The target is a Pseudomonadota protein classed among transposases and their inactivated derivatives, possibly a single domain of it: MARLARVVIPGHPHHVTQRGNGRARTFFEDGDYALYRDLLAANCKAADVQVWAWCLMPNHVHLILVPSDPDGLRRALARVHRSYAGAIQARRKRTGHFWILR

The starting binder is a nanobody of 117 residues: QVQLQESGGGLVQPGGSLRLSCAASGSISSFLMVGWYRQAPGKQRELVAAILIDGRIFYADSVKGRFTISRDNAKNTVYLQMNSLKPEDTAVYYCTAAVPSRPGLYWGQGTQVTVSS

The predicted pose of the binder on its target:
């Protein structure tokens, strides 16, 4: 689960972070960054979450997201991070936790 | 570690103007977001204005057309120009920032703005 503020306030910007397990790399090639951004856009749109900013680093991400309801961030982020991790782990033939658990 | 220091608050008559400043200890050009919240007595804190790292600017509906946020990257300073002030603008105004090094928002100590005749 991505790192969220203890209280989610709809309509307000939230600083969301997520790191690779053991500080491992999470982005390996340019296509990986593009895949993550596409998944973020699609899943945030589906959950009615606005994306204000992203900073994609080789081993972690920082996002500024504005949800419309108290649960939208969790729904969107769970789907983005599961889908991205699944795609990368399948390509790299790895199992186990891709993202650090919180 | 980012420190934010507000200044420029005070007492002003309705229709008047004030300019708030926020000096940051870090390079504000790298901040994901920098902006202003306010909290009136008995009310929840509300976002007033923000500048995003890509240059987009947000204003709360209650201040659109009256308030202007800007920044000076060379001085690491963010400004809030408040024109046509109303009594309902009375609040403590907080400078806030989101940076890539830590989750959550950094907050200044706040500066009081009082709009009263």
């Amino acid at each position: 689960m991505a790192r969220l503020a203890r209280v989610v306030i709809p309509g307000h910007p939230h600083h969301v972070t997520q790191r690779g397990n053991g500080r491992a790399r999470t982005f390996f090639e340019d296509g990986d960054y593009a895949l993550y951004r596409d998944l973020l856009a699609a899943n945030c749109k589906a959950a009615d979450v606005q994306v204000w900013a992203w900073c994609l680093m080789p081993n972690h991400v920082h996002l500024i997201l504005v949800p419309s309801d108290p649960d939208g961030l969790r729904r969107a982020l769970a789907r983005v991070h599961r889908s991205y991790a699944g795609a990368i782990q399948a390509r790299r033939k790895r199992t186990g936790h891709f993202w650090i658990l919180r | 570690q980012v420190q934010l220091q507000e200044s420029g608050g005070g007492l002003v008559q309705p229709g008047g103007s004030l300019r708030l400043s926020c000096a940051a200890s870090g390079s504000i050009s790298s901040f994901l977001m920098v902006g202003w919240y306010r909290q009136a007595p008995g009310k929840q804190r509300e976002l007033v204005a923000a500048i995003l790292i890509d240059g987009r600017i947000f204003y709360a509906d209650s201040v659109k057309g009256r308030f202007t946020i800007s920044r000076d990257n060379a001085k690491n300073t963010v400004y809030l120009q408040m024109n046509s002030l109303k009594p309902e603008d009375t609040a403590v105004y907080y400078c806030t920032a989101a940076v890539p090094s830590r989750p959550g928002l950094y907050w200044g100590q706040g500066t009081q703005v009082t709009v009263s005749s």

The site is mostly β-strand, taking in the target's H15, V51, W52, H62 and I64, with P13 on an adjoining loop. The binder gathers M33, L47, L52 and F58 around target W52, while its R56 hydrogen-bonds to the backbone of V51 and W52. Binder L32 lies against H15 and I64, and CDR3 makes backbone hydrogen bonds from P100 to H62 and from R102 and G104 to H15. Numbering runs sequentially along each chain, without an antibody scheme.

All structures and effects on binding here are computed, and none is measured.

## Mutant 1: P100T

Predicted affinity after P100T, in CDR3, stands above that of the starting sequence. Proline offers only a backbone hydrogen bond to target H62. Threonine keeps that bond and also packs against C55 and H62, while binder L32 picks up target A53. The added packing, perhaps helped by a less constrained backbone, is the likely source of the gain. This mutant becomes the parent sequence.

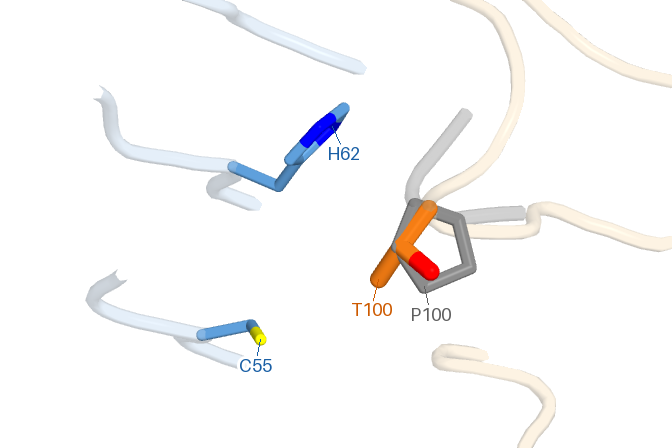
P100T beside target C55 and H62, with the old side chain gray, the new one orange and target residues blue. Each close-up shows one of several predicted models, with close polar atoms joined by dashes; the text goes by what most predictions agree on, which may be fewer bonds.

## Mutant 2: R56K

My guess from the model is that R56K, in CDR2, greatly weakens binding. Arginine hydrogen-bonds to the backbone of target V51 and W52, whereas lysine finds no lasting contact. Binder L32 also shifts from target A53 to H62. The charge is conserved, so what probably matters is arginine's longer reach and its flat guanidinium group, which can donate to neighboring carbonyls at once. R56 stays.

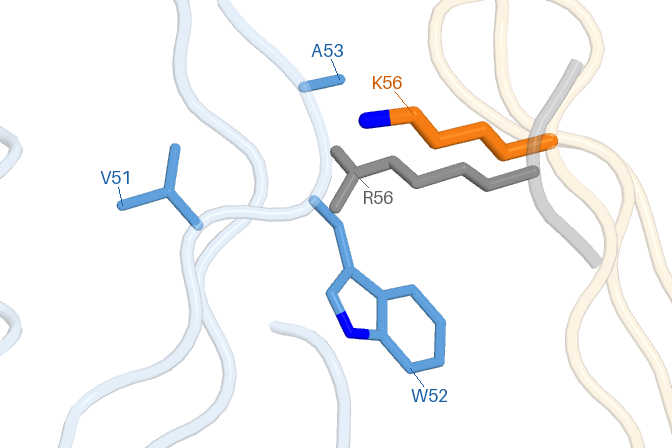
R56K with target V51, W52 and A53.

## Mutant 3: L52V

The binder is altered by L52V, in CDR2, and its predicted grip on the target is thereby tightened. Both side chains rest against target W52, so the differences lie elsewhere: binder Y37 now reaches target H12, A98 reaches H15, and L32 trades A53 for H62. I infer that the shorter valine lets the surrounding surface settle closer. The parent sequence now carries P100T and L52V.

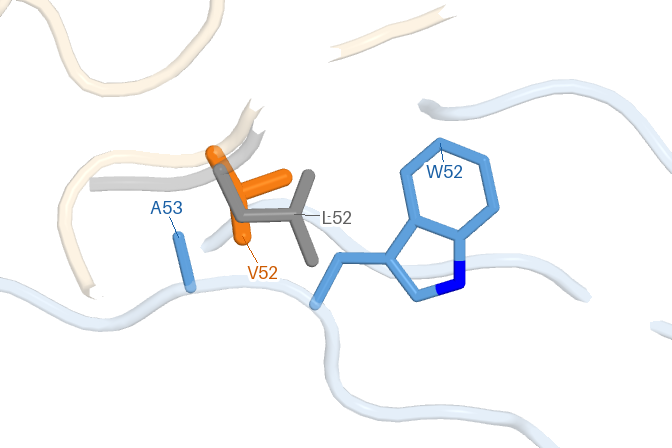
Binder change L52V with target W52 and A53.

## Mutant 4: R56W

Computed affinity after R56W falls far below that of the parent sequence. The hydrogen bonds to the backbone of target V51 and W52 disappear, and the binder docks differently, with the tryptophan against target H15, C55, H62 and I64 and hydrogen-bonded to H62. These contacts belong to another pose and apparently do not repay the loss of the arginine. The change is dropped.

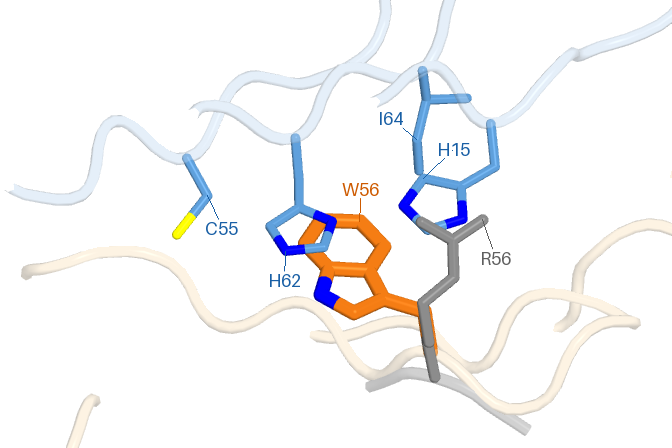
R56W with target H15, C55, H62 and I64, the old binder laid onto the new pose.

## Mutant 5: G104I

I expect that G104I, in CDR3, weakens binding. Isoleucine retains glycine's backbone hydrogen bond to target H15, and binder Y37 and P103 even gain contacts with target P13 and T17, respectively. The contacts do not explain the decline. Possibly the loop needs a backbone shape that glycine adopts more easily. G104 is retained.

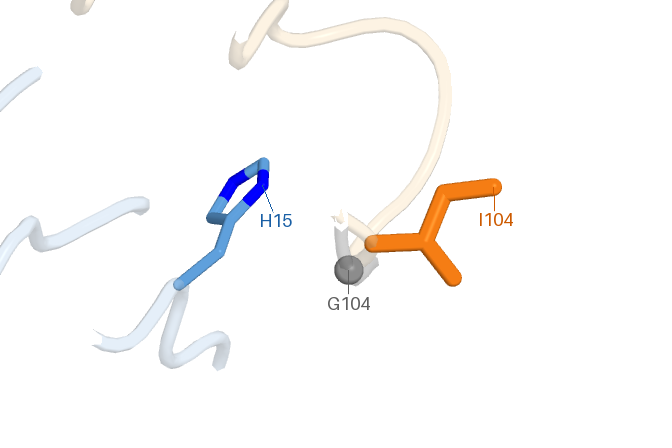
G104I next to target H15.

## Mutant 6: R102Q

With R102Q, also in CDR3, the modelled grip on the target stays about as it was. Arginine makes a backbone hydrogen bond to target H15, while glutamine only grazes H15 and H62. Neither that bond nor the positive charge seems to contribute much. The parent sequence is unchanged.

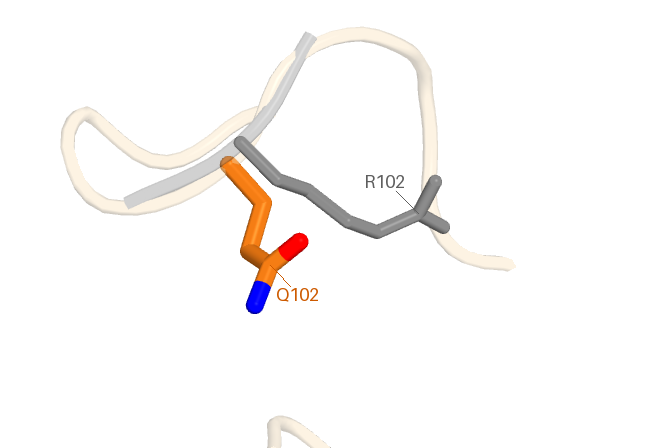
R102Q, with no target residue near enough to be drawn.

## Mutant 7: G104L

Predicted affinity after G104L lies far below that of the parent sequence. As with isoleucine, the backbone bond to target H15 survives, binder Y37 gains target P13, and binder P103 gains T17. Nothing in these contacts says why leucine fares worse than its isomer, though neither side chain finds a partner of its own. Glycine stays.

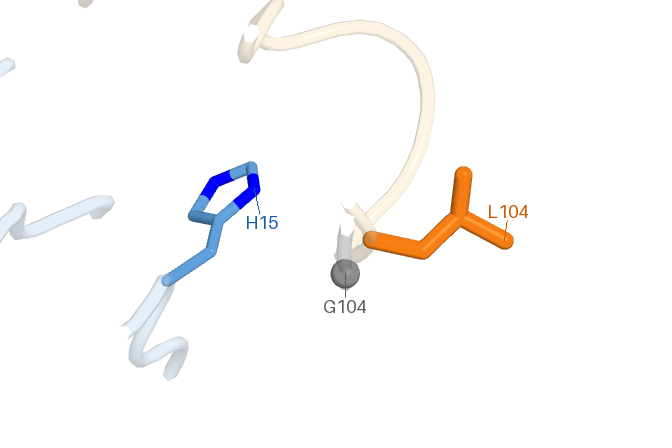
G104L next to target H15.

## Mutant 8: F58V

The models suggest that F58V, in CDR2, weakens binding sharply. Valine still touches target W52, but it has much less surface than a phenyl ring to lay against the indole. Binder L47 also loses target P13, so the ring may help seat the neighboring framework as well. F58 is kept.

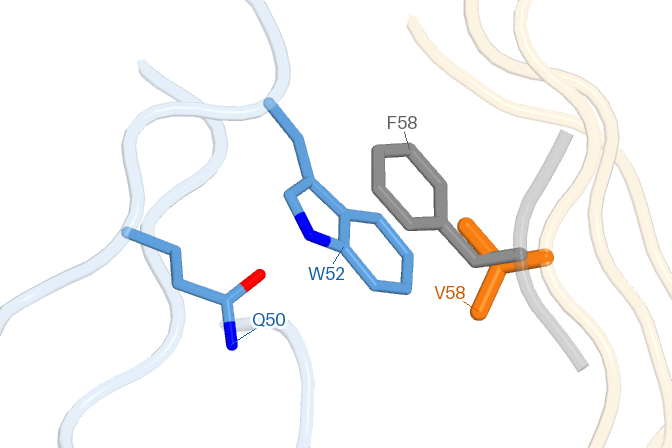
F58V with target Q50 and W52.

## Mutant 9: T100S

T100S loosens the binder's predicted hold on the target. Serine has the same partners as threonine, packing against target C55 and H62 and keeping the backbone bond to H62. It lacks threonine's methyl group, so I suspect it fills the space less well, although the contacts alone do not show this. T100 remains.

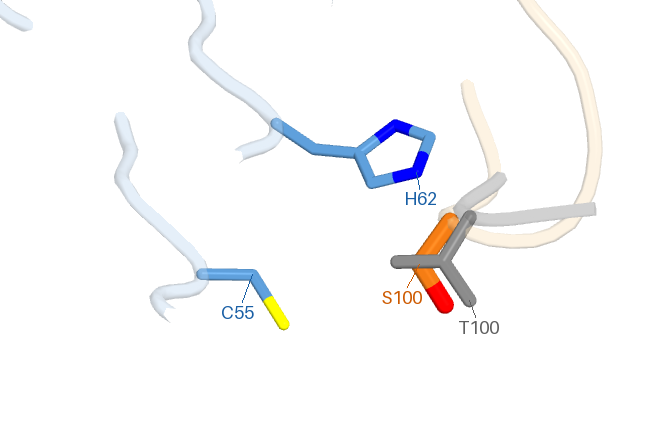
T100S with target C55 and H62.

## Mutant 10: R56Y

Affinity after R56Y is predicted to be far below that of the parent sequence. The mutant settles into no reliable pose, so I cannot say where the tyrosine sits. Losing arginine's hydrogen bonds to the backbone of target V51 and W52 is the likely cause, as with lysine and tryptophan. The change is discarded.

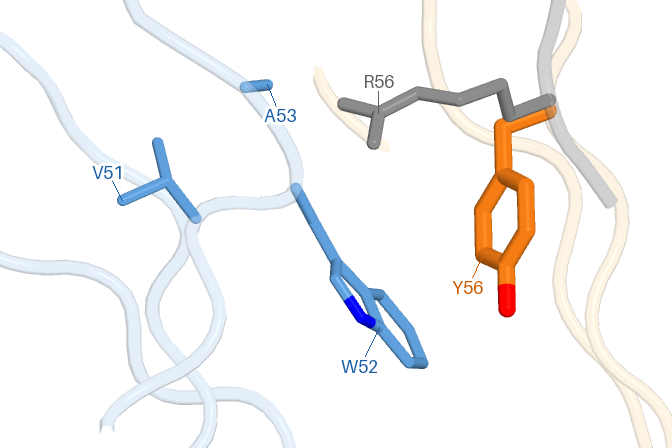
R56Y with target V51, W52 and A53.

## Mutant 11: G104S

My reading of the prediction is that G104S greatly weakens binding. The backbone hydrogen bond to target H15 gives way to a glancing contact, and binder Y37 loses target H12. Since even a small polar side chain is costly, bulk alone seems an unlikely explanation at this position, and glycine's conformational freedom a better one. G104 stays.

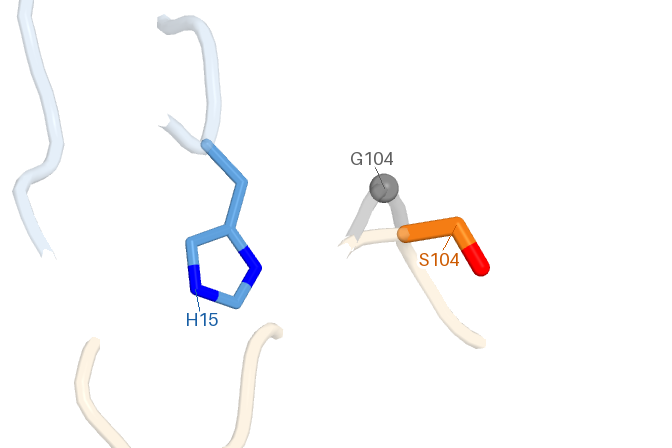
G104S next to target H15.

## Mutant 12: L32M

The binder is altered by L32M, in CDR1, and its computed grip is left much the same. Leucine lies against target H15, H62 and I64. Methionine keeps H62 and I64, gives up H15 and extends to A53, W54 and L63, while binder A98 also loses H15. The gains and losses appear to cancel, and the parent sequence keeps leucine.

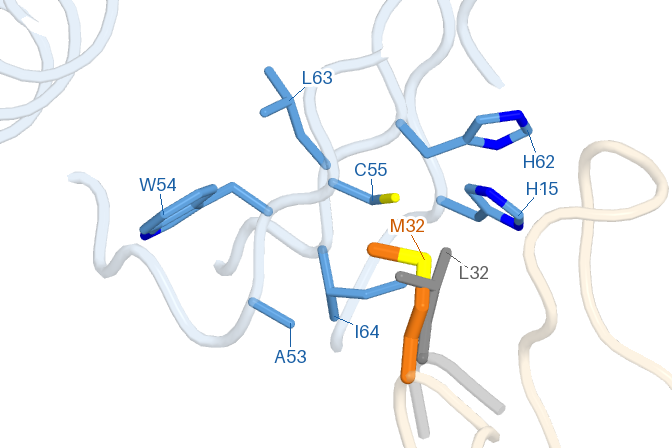
L32M among target H15, A53, W54, C55, H62, L63 and I64.

## Mutant 13: T100Q

Modelled affinity after T100Q stands below that of the parent sequence. Glutamine preserves the backbone bond to target H62 and the contact with C55, but no longer packs against H62. A long side chain ending in a polar amide seems to suit this spot less well than compact threonine with its methyl group. T100 is retained.

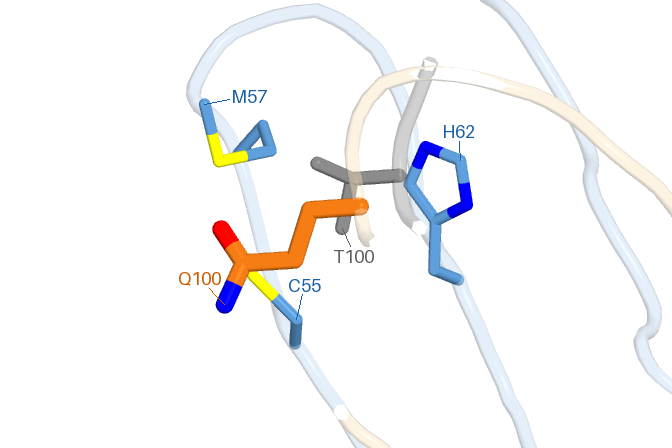
T100Q with target C55, M57 and H62.

## Mutant 14: L105F

I expect from the model that L105F, in CDR3, strengthens binding. Leucine has no persistent contact with the target, whereas phenylalanine packs against target H14 and H15. The broad, flat ring plausibly bridges a gap that leucine leaves open, and histidine rings are good partners for an aromatic group. L105F joins P100T and L52V in the parent sequence.

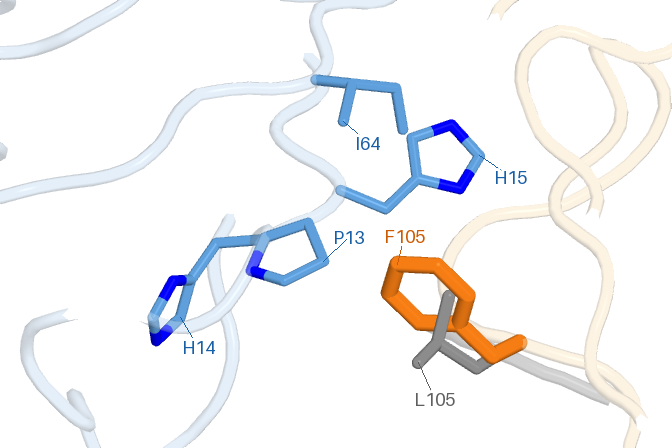
L105F with target P13, H14, H15 and I64.

## Mutant 15: L32M with F105 present

Made in the new parent sequence, L32M leaves the predicted grip essentially as it was. Leucine here touches target H15, A53, H62 and I64. Methionine again exchanges H15 for W54 and L63, and binder A98 again loses H15. The position seems to accept either flexible aliphatic side chain, and L32 stays.

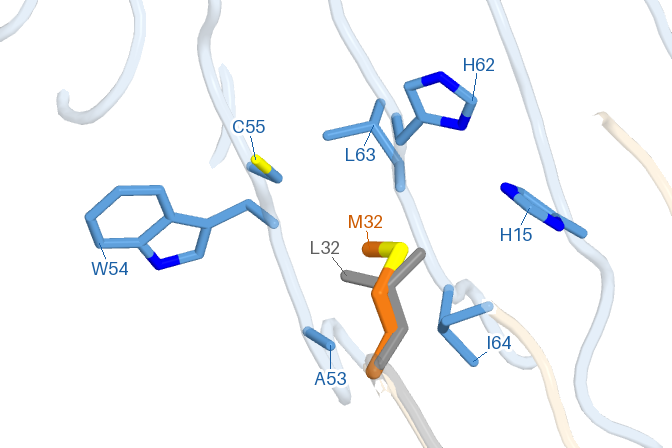
L32M in the F105 background, with target H15, A53, W54, C55, H62, L63 and I64.

## Mutant 16: R56Y with F105 present

Computed affinity after R56Y drops far below that of the current parent sequence. This time there is a pose to inspect: tyrosine leans on target W52, and binder V52 gains target A53, but the hydrogen bonds to the backbone of target V51 and W52 are gone. Aromatic packing appears to be a poor substitute for them. Arginine is kept.

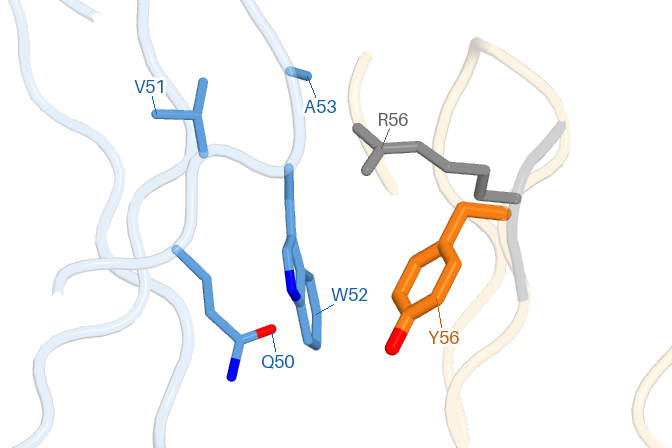
R56Y in the F105 background, with target Q50, V51, W52 and A53.

## Mutant 17: G104Y

The prediction is that G104Y weakens binding. The backbone bond to target H15 persists and binder P103 gains target T17, but the tyrosine ring finds nothing to pack against. The contacts again leave the loss unexplained, though it fits a loop that prefers no side chain here. Glycine remains.

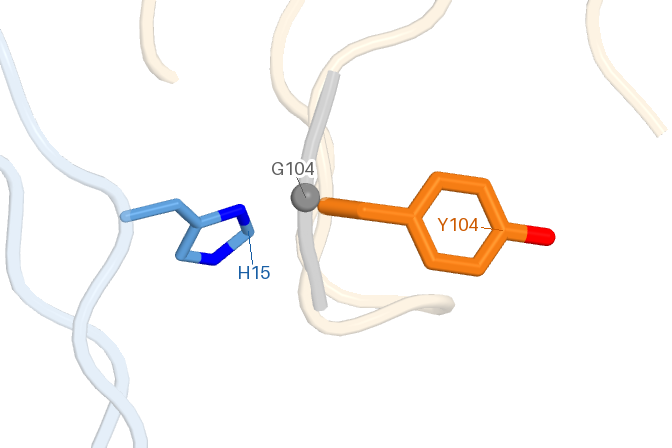
G104Y next to target H15.

## Mutant 18: T100L

After T100L, the binder's modelled hold is about the same. In this parent sequence threonine packs against target C55, M57 and H62, and leucine matches it, including the backbone bond to H62. Elsewhere, binder M33 moves from target W52 to I64, binder V52 gains target A53, and binder Y37 loses target H12. Threonine's hydroxyl thus looks dispensable, and branched nonpolar surface may be what counts. With no advantage to leucine, T100 stays.

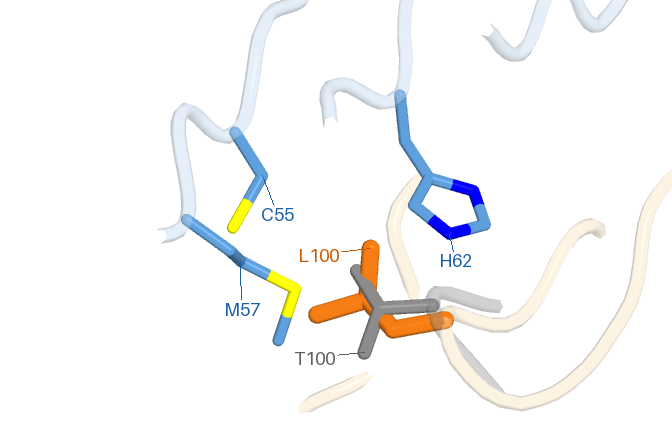
T100L with target C55, M57 and H62.

## Mutant 19: L32Y

Predicted affinity after L32Y is far below that of the parent sequence. Tyrosine keeps target H62 and I64 and reaches C55, but loses H15 and A53. The disturbance spreads, with binder L47, A98 and T100 losing their packing against target P13, H15 and H62, respectively. I infer that the rigid ring props the surfaces apart where leucine or methionine can conform. The change is not kept.

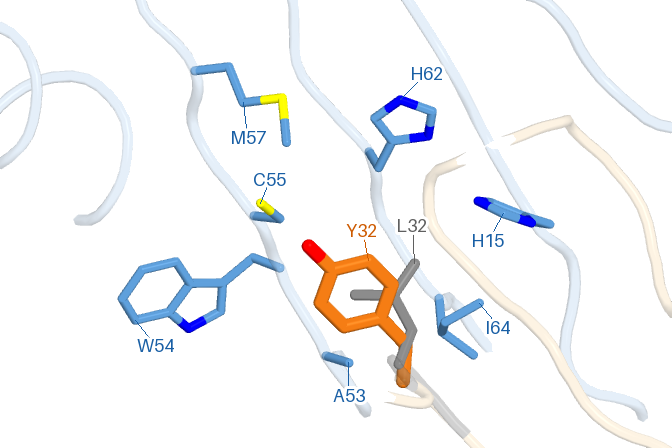
L32Y among target H15, A53, W54, C55, M57, H62 and I64.

## What the target asks of a binder

The best design is mutant 14, which carries L52V, P100T and L105F: QVQLQESGGGLVQPGGSLRLSCAASGSISSFLMVGWYRQAPGKQRELVAAIVIDGRIFYADSVKGRFTISRDNAKNTVYLQMNSLKPEDTAVYYCTAAVTSRPGFYWGQGTQVTVSS

Its interface is modelled with confidence, and it is predicted to bind far better than the starting nanobody.

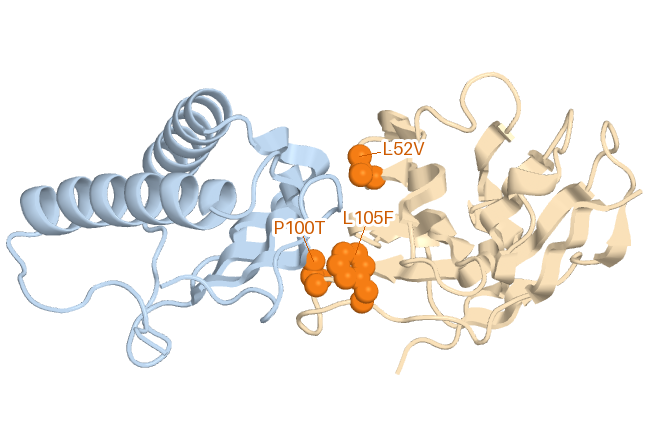
The final complex, with the target pale blue, the binder pale orange and the side chains that differ from the start as orange spheres.

The predictions favor a close nonpolar surround for target W52, supplied by binder M33, L47, A50, V52 and F58. Valine is preferred to leucine at binder position 52, while position 58 does much better with its aromatic ring than with valine. Beside this cluster, binder R56 ties down the backbone of target V51 and W52, and lysine, tryptophan and tyrosine are all very costly replacements.

Across the target's histidines, the models favor phenylalanine at binder position 105, against H14 and H15, and a pliable aliphatic side chain, leucine or methionine, at 32, against H62 and I64. Binder position 100 does best with threonine or leucine, packing against target C55, M57 and H62 while its backbone bonds to H62. Position 104 is best left as glycine, with its backbone bonded to target H15, whereas 102 tolerates glutamine.

The changes to avoid, by these predictions, are losing the binder's arginine at 56, shrinking the ring at 58, adding a side chain at 104, putting tyrosine at 32, and using proline, serine or glutamine at 100.